Q: What chemical problem does this site on the putative N-acetyltransferase YjaB pose for a binder?

A: It mixes aromatic and aliphatic side chains with acidic ones and polar backbone groups, spread over helices, strands and loops. A binder has to cover greasy surface while compensating any polar groups it shields from water.

Q: The target sequence is: MIKRLESFEIEEVMDIWLETNISAHSFIPKNYWIKNYNIVKEQYLPVSTTFVYKENDIIKGFISIVDDSFIGALFVLEEYHRQGIGKKLVNYCKSQYSTLELGVYTENISAVNFYKDCDFLIKKEQINEDSSYKEYIMSWIK

The starting design, a 65-residue minibinder, is: MKTIPELLRELWRHPGNPAIMLEIIRRLEERIARRPTEADIRLLARVREYFRQKFERFMRMPGQQ

Here is the predicted structure of the unmutated complex.
Amino acid sequence: MIKRLESFEIEEVMDIWLETNISAHSFIPKNYWIKNYNIVKEQYLPVSTTFVYKENDIIKGFISIVDDSFIGALFVLEEYHRQGIGKKLVNYCKSQYSTLELGVYTENISAVNFYKDCDFLIKKEQINEDSSYKEYIMSWIK
Amino acid sequence: MKTIPELLRELWRHPGNPAIMLEIIRRLEERIARRPTEADIRLLARVREYFRQKFERFMRMPGQQ
């Protein structure tokens, strides 16, 4: 079941954010993510519209939309990968928004292919000025 | 209610604050809806891009192999 994040679920979503980033970025010290935990929880998550995939009282993944069209985050707990949860979250957002956009680093081939499979198109390629990494801007229009 | 120049100065003091960025975006959207100018449209695009890149940095770490 996909629903809007409620206040009492924020810590569970933050645990997903932390666990997923530590696991996905093993070359980055865990302390980087721990240092950023509070700014994400207190400043970035509150300005987003977040939907959770919840099953058997467990949040298995979430998607965060900002600025009425931008996918700022999509996370699925690793043990629940390959069950279509990510695509279900994206499809739910397609029912809620007329356009969706995101940045994805060009080196992240699996994410690029995931969003292509979700009918997103590469709109342009740019350098992310904050990170210095090359990224695609991908979009979907209803 | 703060003006757009006041919000930009506040953003200068707190450059990673997403709430300030979003307020600037909303105010520019309102102003453009009433009377579009090229200057406001370009400023909106710059603030919007700055916001999205900051959001990406904090929500998704860029440093992969």

What kind of evidence are we discussing?

A: Every structure and outcome here is computed, and none is measured.

Q: The first round tries R52I, in the binder's third helix. How does it fare?

A: It ranks far worse than the start. The binder's Arg52 forms salt bridges with the target's Asp67 and Glu101 and rests against its Phe70. Isoleucine cannot pair with acids, which may be why the prediction finds no reliable placement for this variant.

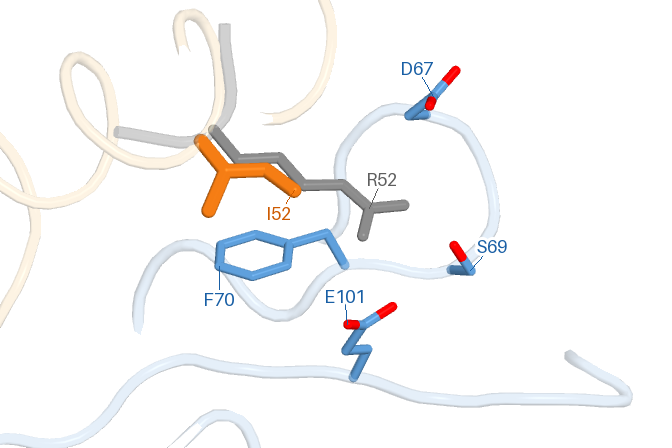
R52I beside the target's Asp67, Phe70 and Glu101, with the old side chain gray, the new one orange and target residues blue. Each close-up shows one of several predicted models, with close polar atoms joined by dashes; the description keeps to bonds found in a majority of the models.

Q: What about tryptophan there, R52W?

A: This change is predicted to impair binding. The binder's placement is again uncertain, so no new contacts can be described. An aromatic ring apparently does not substitute for arginine's charge, and the start remains the running best.

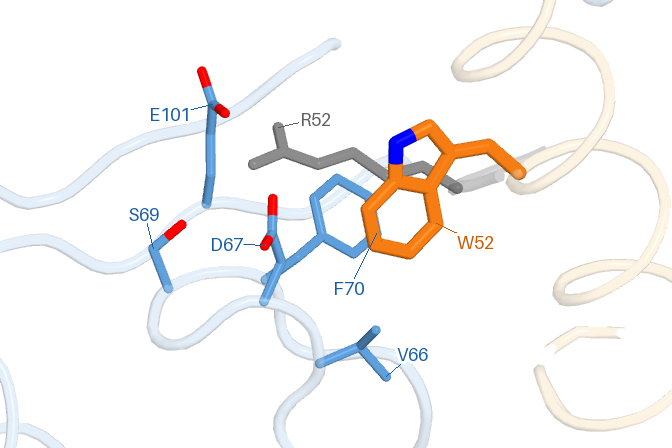
R52W with the target's Val66, Asp67, Phe70 and Glu101.

Q: And F55L, a turn further along that helix?

A: It ranks worse. The binder's Phe55 sits among the target's Tyr44, Ser48, Val66 and Gly72. Leucine keeps Tyr44 and Val66 and reaches the target's Phe70, but the binder shifts and its Arg52 loses the bridge to the target's Asp67. The smaller side chain probably fills this space less well.

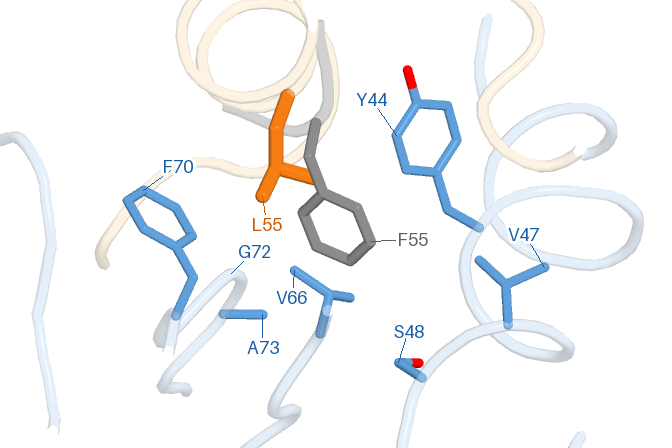
F55L among the target's Tyr44, Ser48, Val66, Phe70 and Gly72.

Q: What does G16D do, in the loop before the second helix?

A: It is predicted to improve binding and becomes the running best. Aspartate keeps glycine's backbone hydrogen bond to the target's Tyr44. Elsewhere, the binder's Phe51, Lys54 and Met59 gain contacts with the target's Val47, Tyr44 and Asn21, respectively. The benefit may be indirect, perhaps through a less flexible loop.

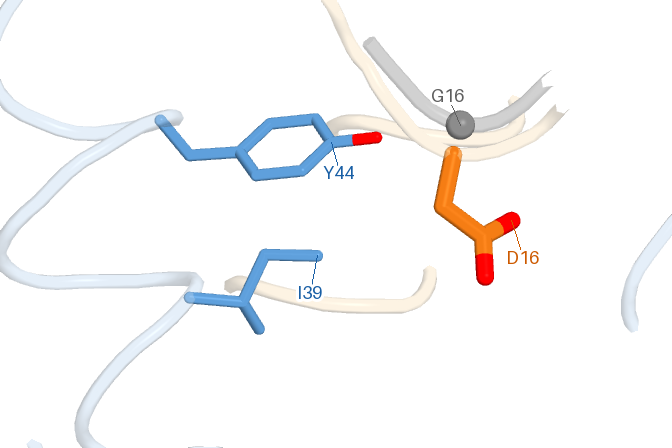
G16D near the target's Ile39 and Tyr44.

Q: With G16D carried forward, how does F58L compare?

A: The design ranks far worse. Phe58, in the binder's third helix, lies against the target's Asn36, Ile39 and Tyr44. Leucine adds a backbone hydrogen bond to the target's Trp17 but loses Ile39, and the newly gained packing by the binder's Phe51 and Lys54 disappears. This patch seems to need the ring's breadth.

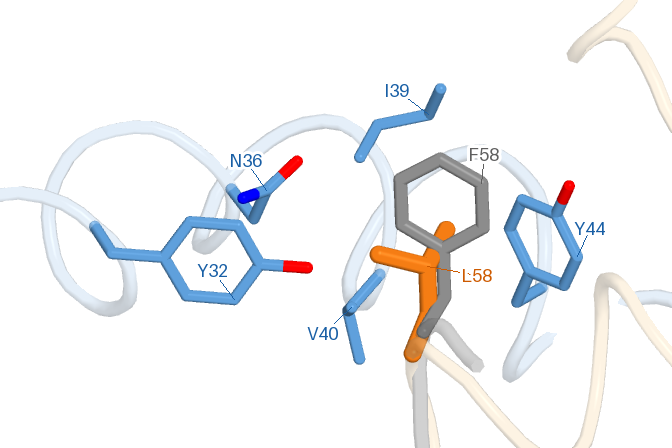
F58L against the target's Asn36, Ile39 and Tyr44.

Q: What happens with R52P?

A: Predicted binding is greatly impaired, and no dependable complex emerges. Proline removes the charge that pairs with the target's acids, and it probably also distorts the helix, since it lacks a backbone amide hydrogen.

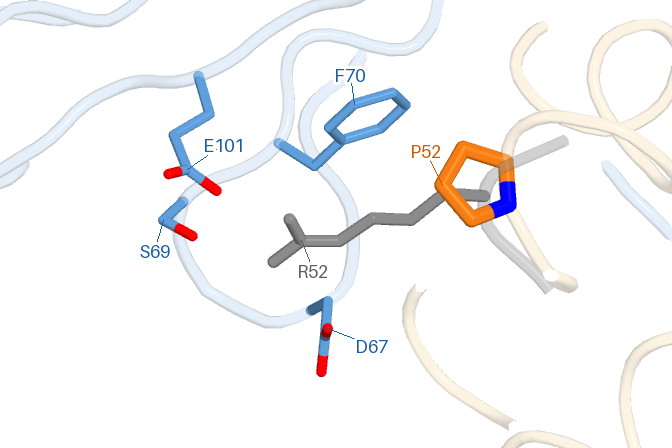
R52P laid onto the earlier design's pose, near the target's Asp67, Phe70 and Glu101.

Q: How about P18I, in the second helix?

A: That ranks far worse. Isoleucine touches the same target residues as proline, Gln43, Tyr44 and Val47, so the local contacts do not explain the drop. The binder's Phe51, Lys54 and Met59 each lose a contact, hinting that proline helps position the helices.

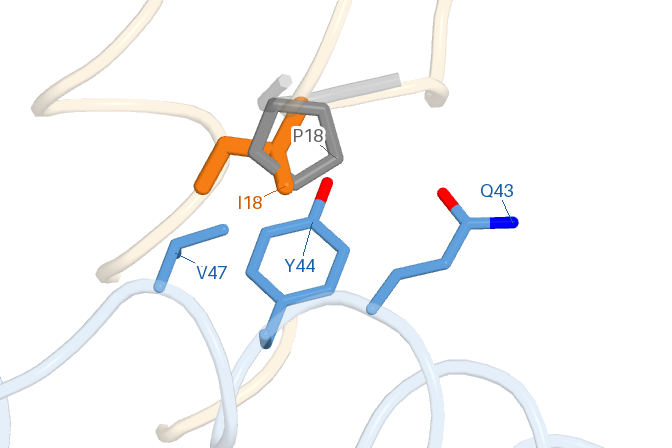
P18I beside the target's Gln43, Tyr44 and Val47.

Q: Back in the third helix, what comes of R48L?

A: It is predicted to impair binding severely. The binder's Arg48 lies against the target's Asp67 and forms a salt bridge with it, whereas leucine only grazes it. The binder's Arg52 gains a bridge to the target's Glu135, but that apparently cannot make up for the lost pairing.

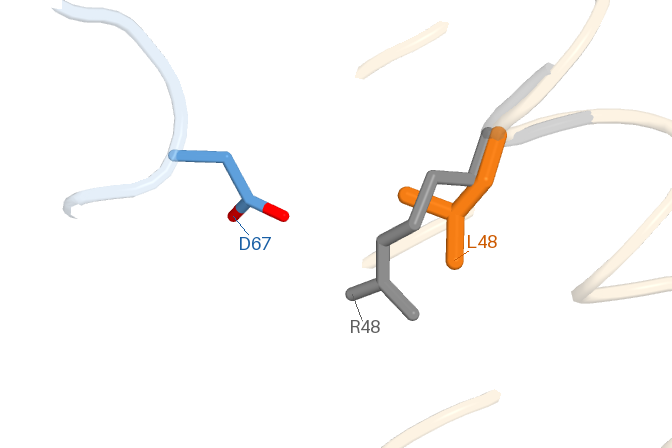
R48L next to the target's Asp67.

Q: Glutamine is polar but neutral. Where does R52Q land?

A: It ranks worse than the running best. Glutamine preserves the contact with the target's Phe70 but gives up the salt bridges to its Asp67 and Glu101. Polarity alone seems insufficient here.

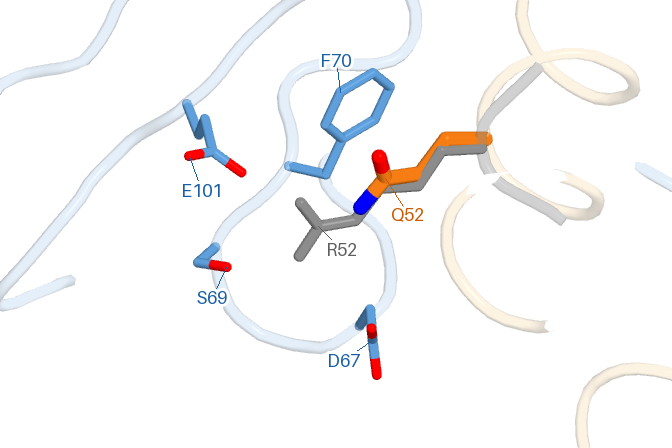
R52Q with the target's Asp67, Ser69, Phe70 and Glu101.

Q: And a long, flexible side chain, R52M?

A: This too ranks worse. Methionine also reaches the target's Phe70 without pairing with the acids. Every replacement tried here removes the positive charge and falls behind, which suggests that the charge matters beyond the packing.

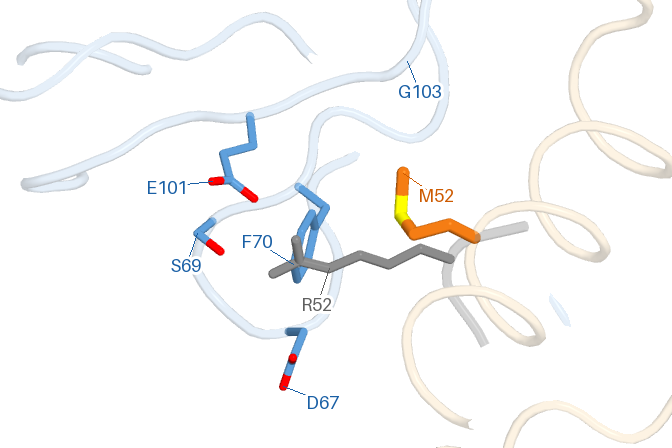
R52M with the target's Asp67, Phe70, Glu101 and Gly103.

Q: What does the round with R31Q show?

A: The ranking is about the same, and the change is not kept. Neither side chain at this second-helix position touches the target consistently. Some contacts elsewhere fade at no evident cost, including the salt bridge from the binder's Lys54 to the target's Asp130.

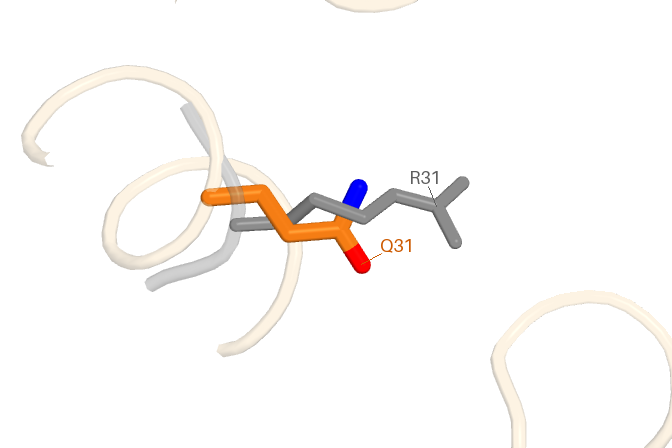
R31Q, with no target residue close enough to be drawn.

Q: How does E56M fare, in the third helix?

A: Predicted binding is essentially unchanged, so glutamate stays. It touches the target's Phe70 and hydrogen-bonds to its Asn128 and Gly103 backbone, but sits near its negatively charged Glu135. Methionine instead nestles against the target's Phe70, Gly103 and Tyr105. Added packing and relief from repulsion may offset the lost hydrogen bonds.

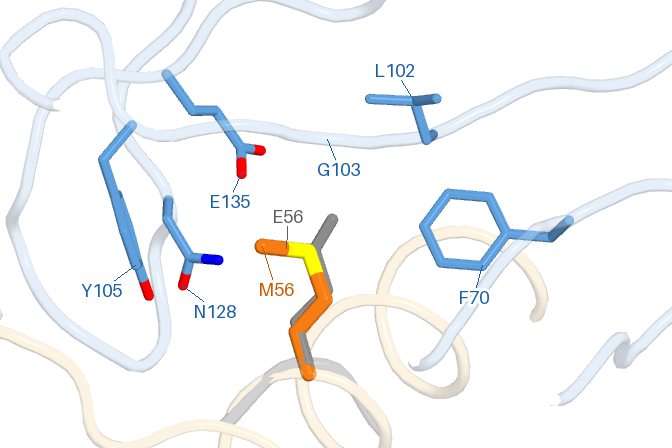
E56M among the target's Phe70, Gly103, Tyr105, Asn128 and Glu135.

Q: What is the result for F55E?

A: It ranks far worse, with no trustworthy binding geometry. The change puts a carboxylate where a ring meets the target's Tyr44 and Val66. Burying charge there is probably costlier than the imperfect hydrophobic fit of leucine.

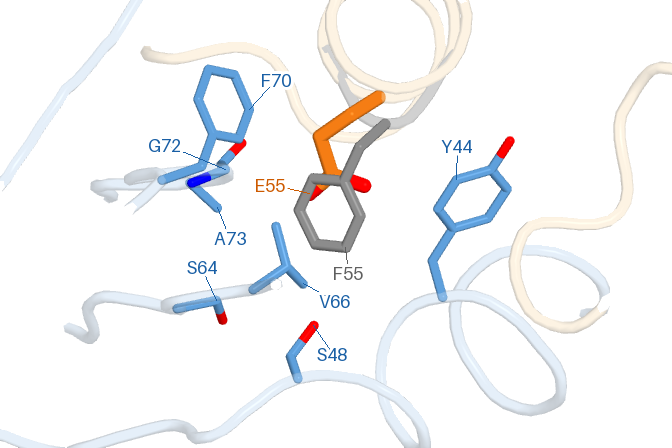
F55E among the target's Tyr44, Ser48, Val66 and Gly72.

Q: And Q65V, at the binder's C-terminus?

A: It makes little difference and is not carried forward. Glutamine has no persistent target contact in this design, and valine merely brushes the target's Glu107, so there seems little to gain or lose.

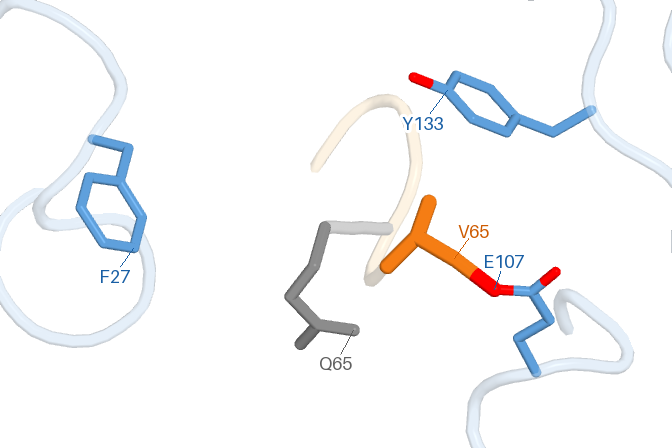
Q65V near the target's Phe27, Glu107 and Tyr133.

Q: R57E reverses a charge in the third helix. What follows?

A: The design ranks better, and R57E joins G16D in the running best. Local contacts do not explain this, since a salt bridge to the target's Asp130 gives way to neighbouring like charges. Elsewhere, the binder's Phe58, Arg60 and Met61 gain contacts with the target's Val40, His25 and Tyr105, respectively, while the binder's Glu49 and Gln53 lose hydrogen bonds. That rearrangement may be favorable overall.

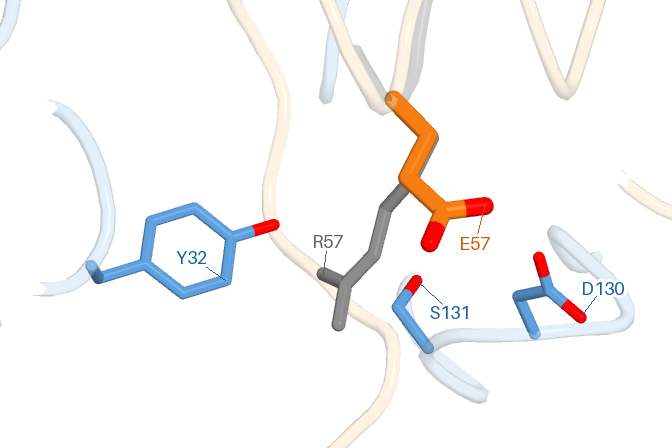
R57E beside the target's Tyr32, Asp130 and Ser131.

Q: On that background, what does R60G do in the loop after the helix?

A: It is predicted to improve binding and is kept as well. The binder's Arg60 hydrogen-bonds to the target's His25 and the backbone of its Gly72 and Gly103, whereas glycine makes only glancing contact. The binder shifts, bringing its Pro18 and Leu22 against the target's Val47 and Asp67, respectively, although its Arg52 loses the bridge to that aspartate. Glycine's small size and flexibility may permit a better overall fit.

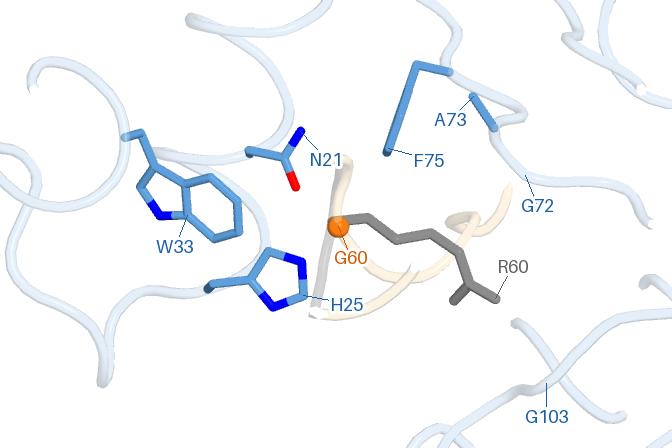
R60G near the target's Asn21, His25, Trp33, Gly72, Phe75 and Gly103.

Q: What about its neighbour in the loop, with M61R?

A: That ranks about level with the running best, which stands. The binder's Met61 now lies against the target's Gly103, Val104, Tyr105 and Glu135. Arginine retains Tyr105, hydrogen-bonds to the Gly103 backbone and forms a salt bridge with Glu135. However, the binder's Glu49 and Gln53 lose hydrogen bonds, possibly cancelling the gain.

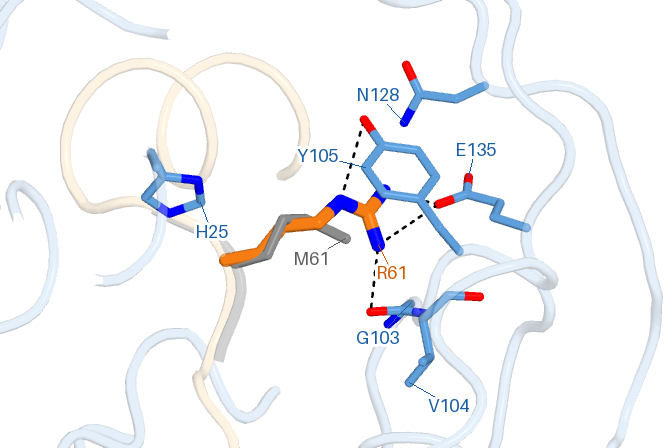
M61R among the target's Gly103, Val104, Tyr105 and Glu135.

Q: And M61P?

A: Predicted binding hardly moves, so methionine remains. Proline trades methionine's contacts for one with the target's His25. The binder's Met59 picks up the target's Phe75, while the binder's Gln53 and Glu56 lose hydrogen bonds. This loop seems able to settle in several comparable ways.

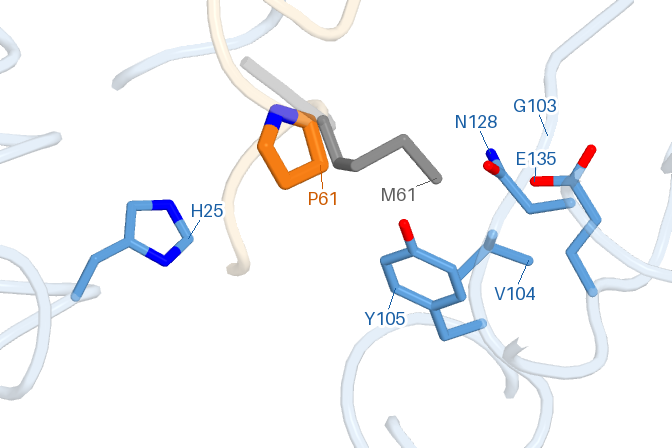
M61P with the target's His25, Gly103, Tyr105 and Glu135.

Q: Which design is best overall?

A: G16D+R57E+R60G, which ranks far better than the start and has a confidently predicted interface. Its sequence is: MKTIPELLRELWRHPDNPAIMLEIIRRLEERIARRPTEADIRLLARVREYFRQKFEEFMGMPGQQ

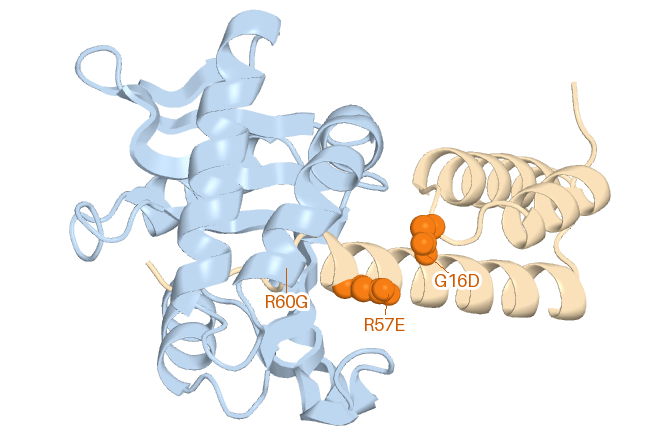
The whole final complex, with the target pale blue, the binder pale orange and the side chains that differ from the start as orange spheres.

Q: So what does this target want from a binder?

A: The predictions favor a third helix that offers both positive charge and aromatic rings. In the final model, the binder's Arg48 pairs with the target's Asp67, and its Arg52 with the target's Glu101. The binder's Phe55 covers the target's Tyr44, Val47 and Val66, while its Phe58 covers the target's Asn36, Ile39 and Tyr44. Proline is preferred over isoleucine at binder position 18. The binder's Met59 is also well embedded, though no change tests it.

The predictions also favor aspartate at binder position 16, glutamate at 57 and glycine at 60, each judged on top of the preceding gains and probably acting indirectly. Binder positions 31, 56, 61 and 65 tolerate the replacements tried, although Gln65 is tested before it settles against the target's Leu74 and Val76 in the final model. The changes to avoid are neutral residues at binder positions 48 and 52, proline within that helix, leucine in place of Phe55 or Phe58, and an acid at 55.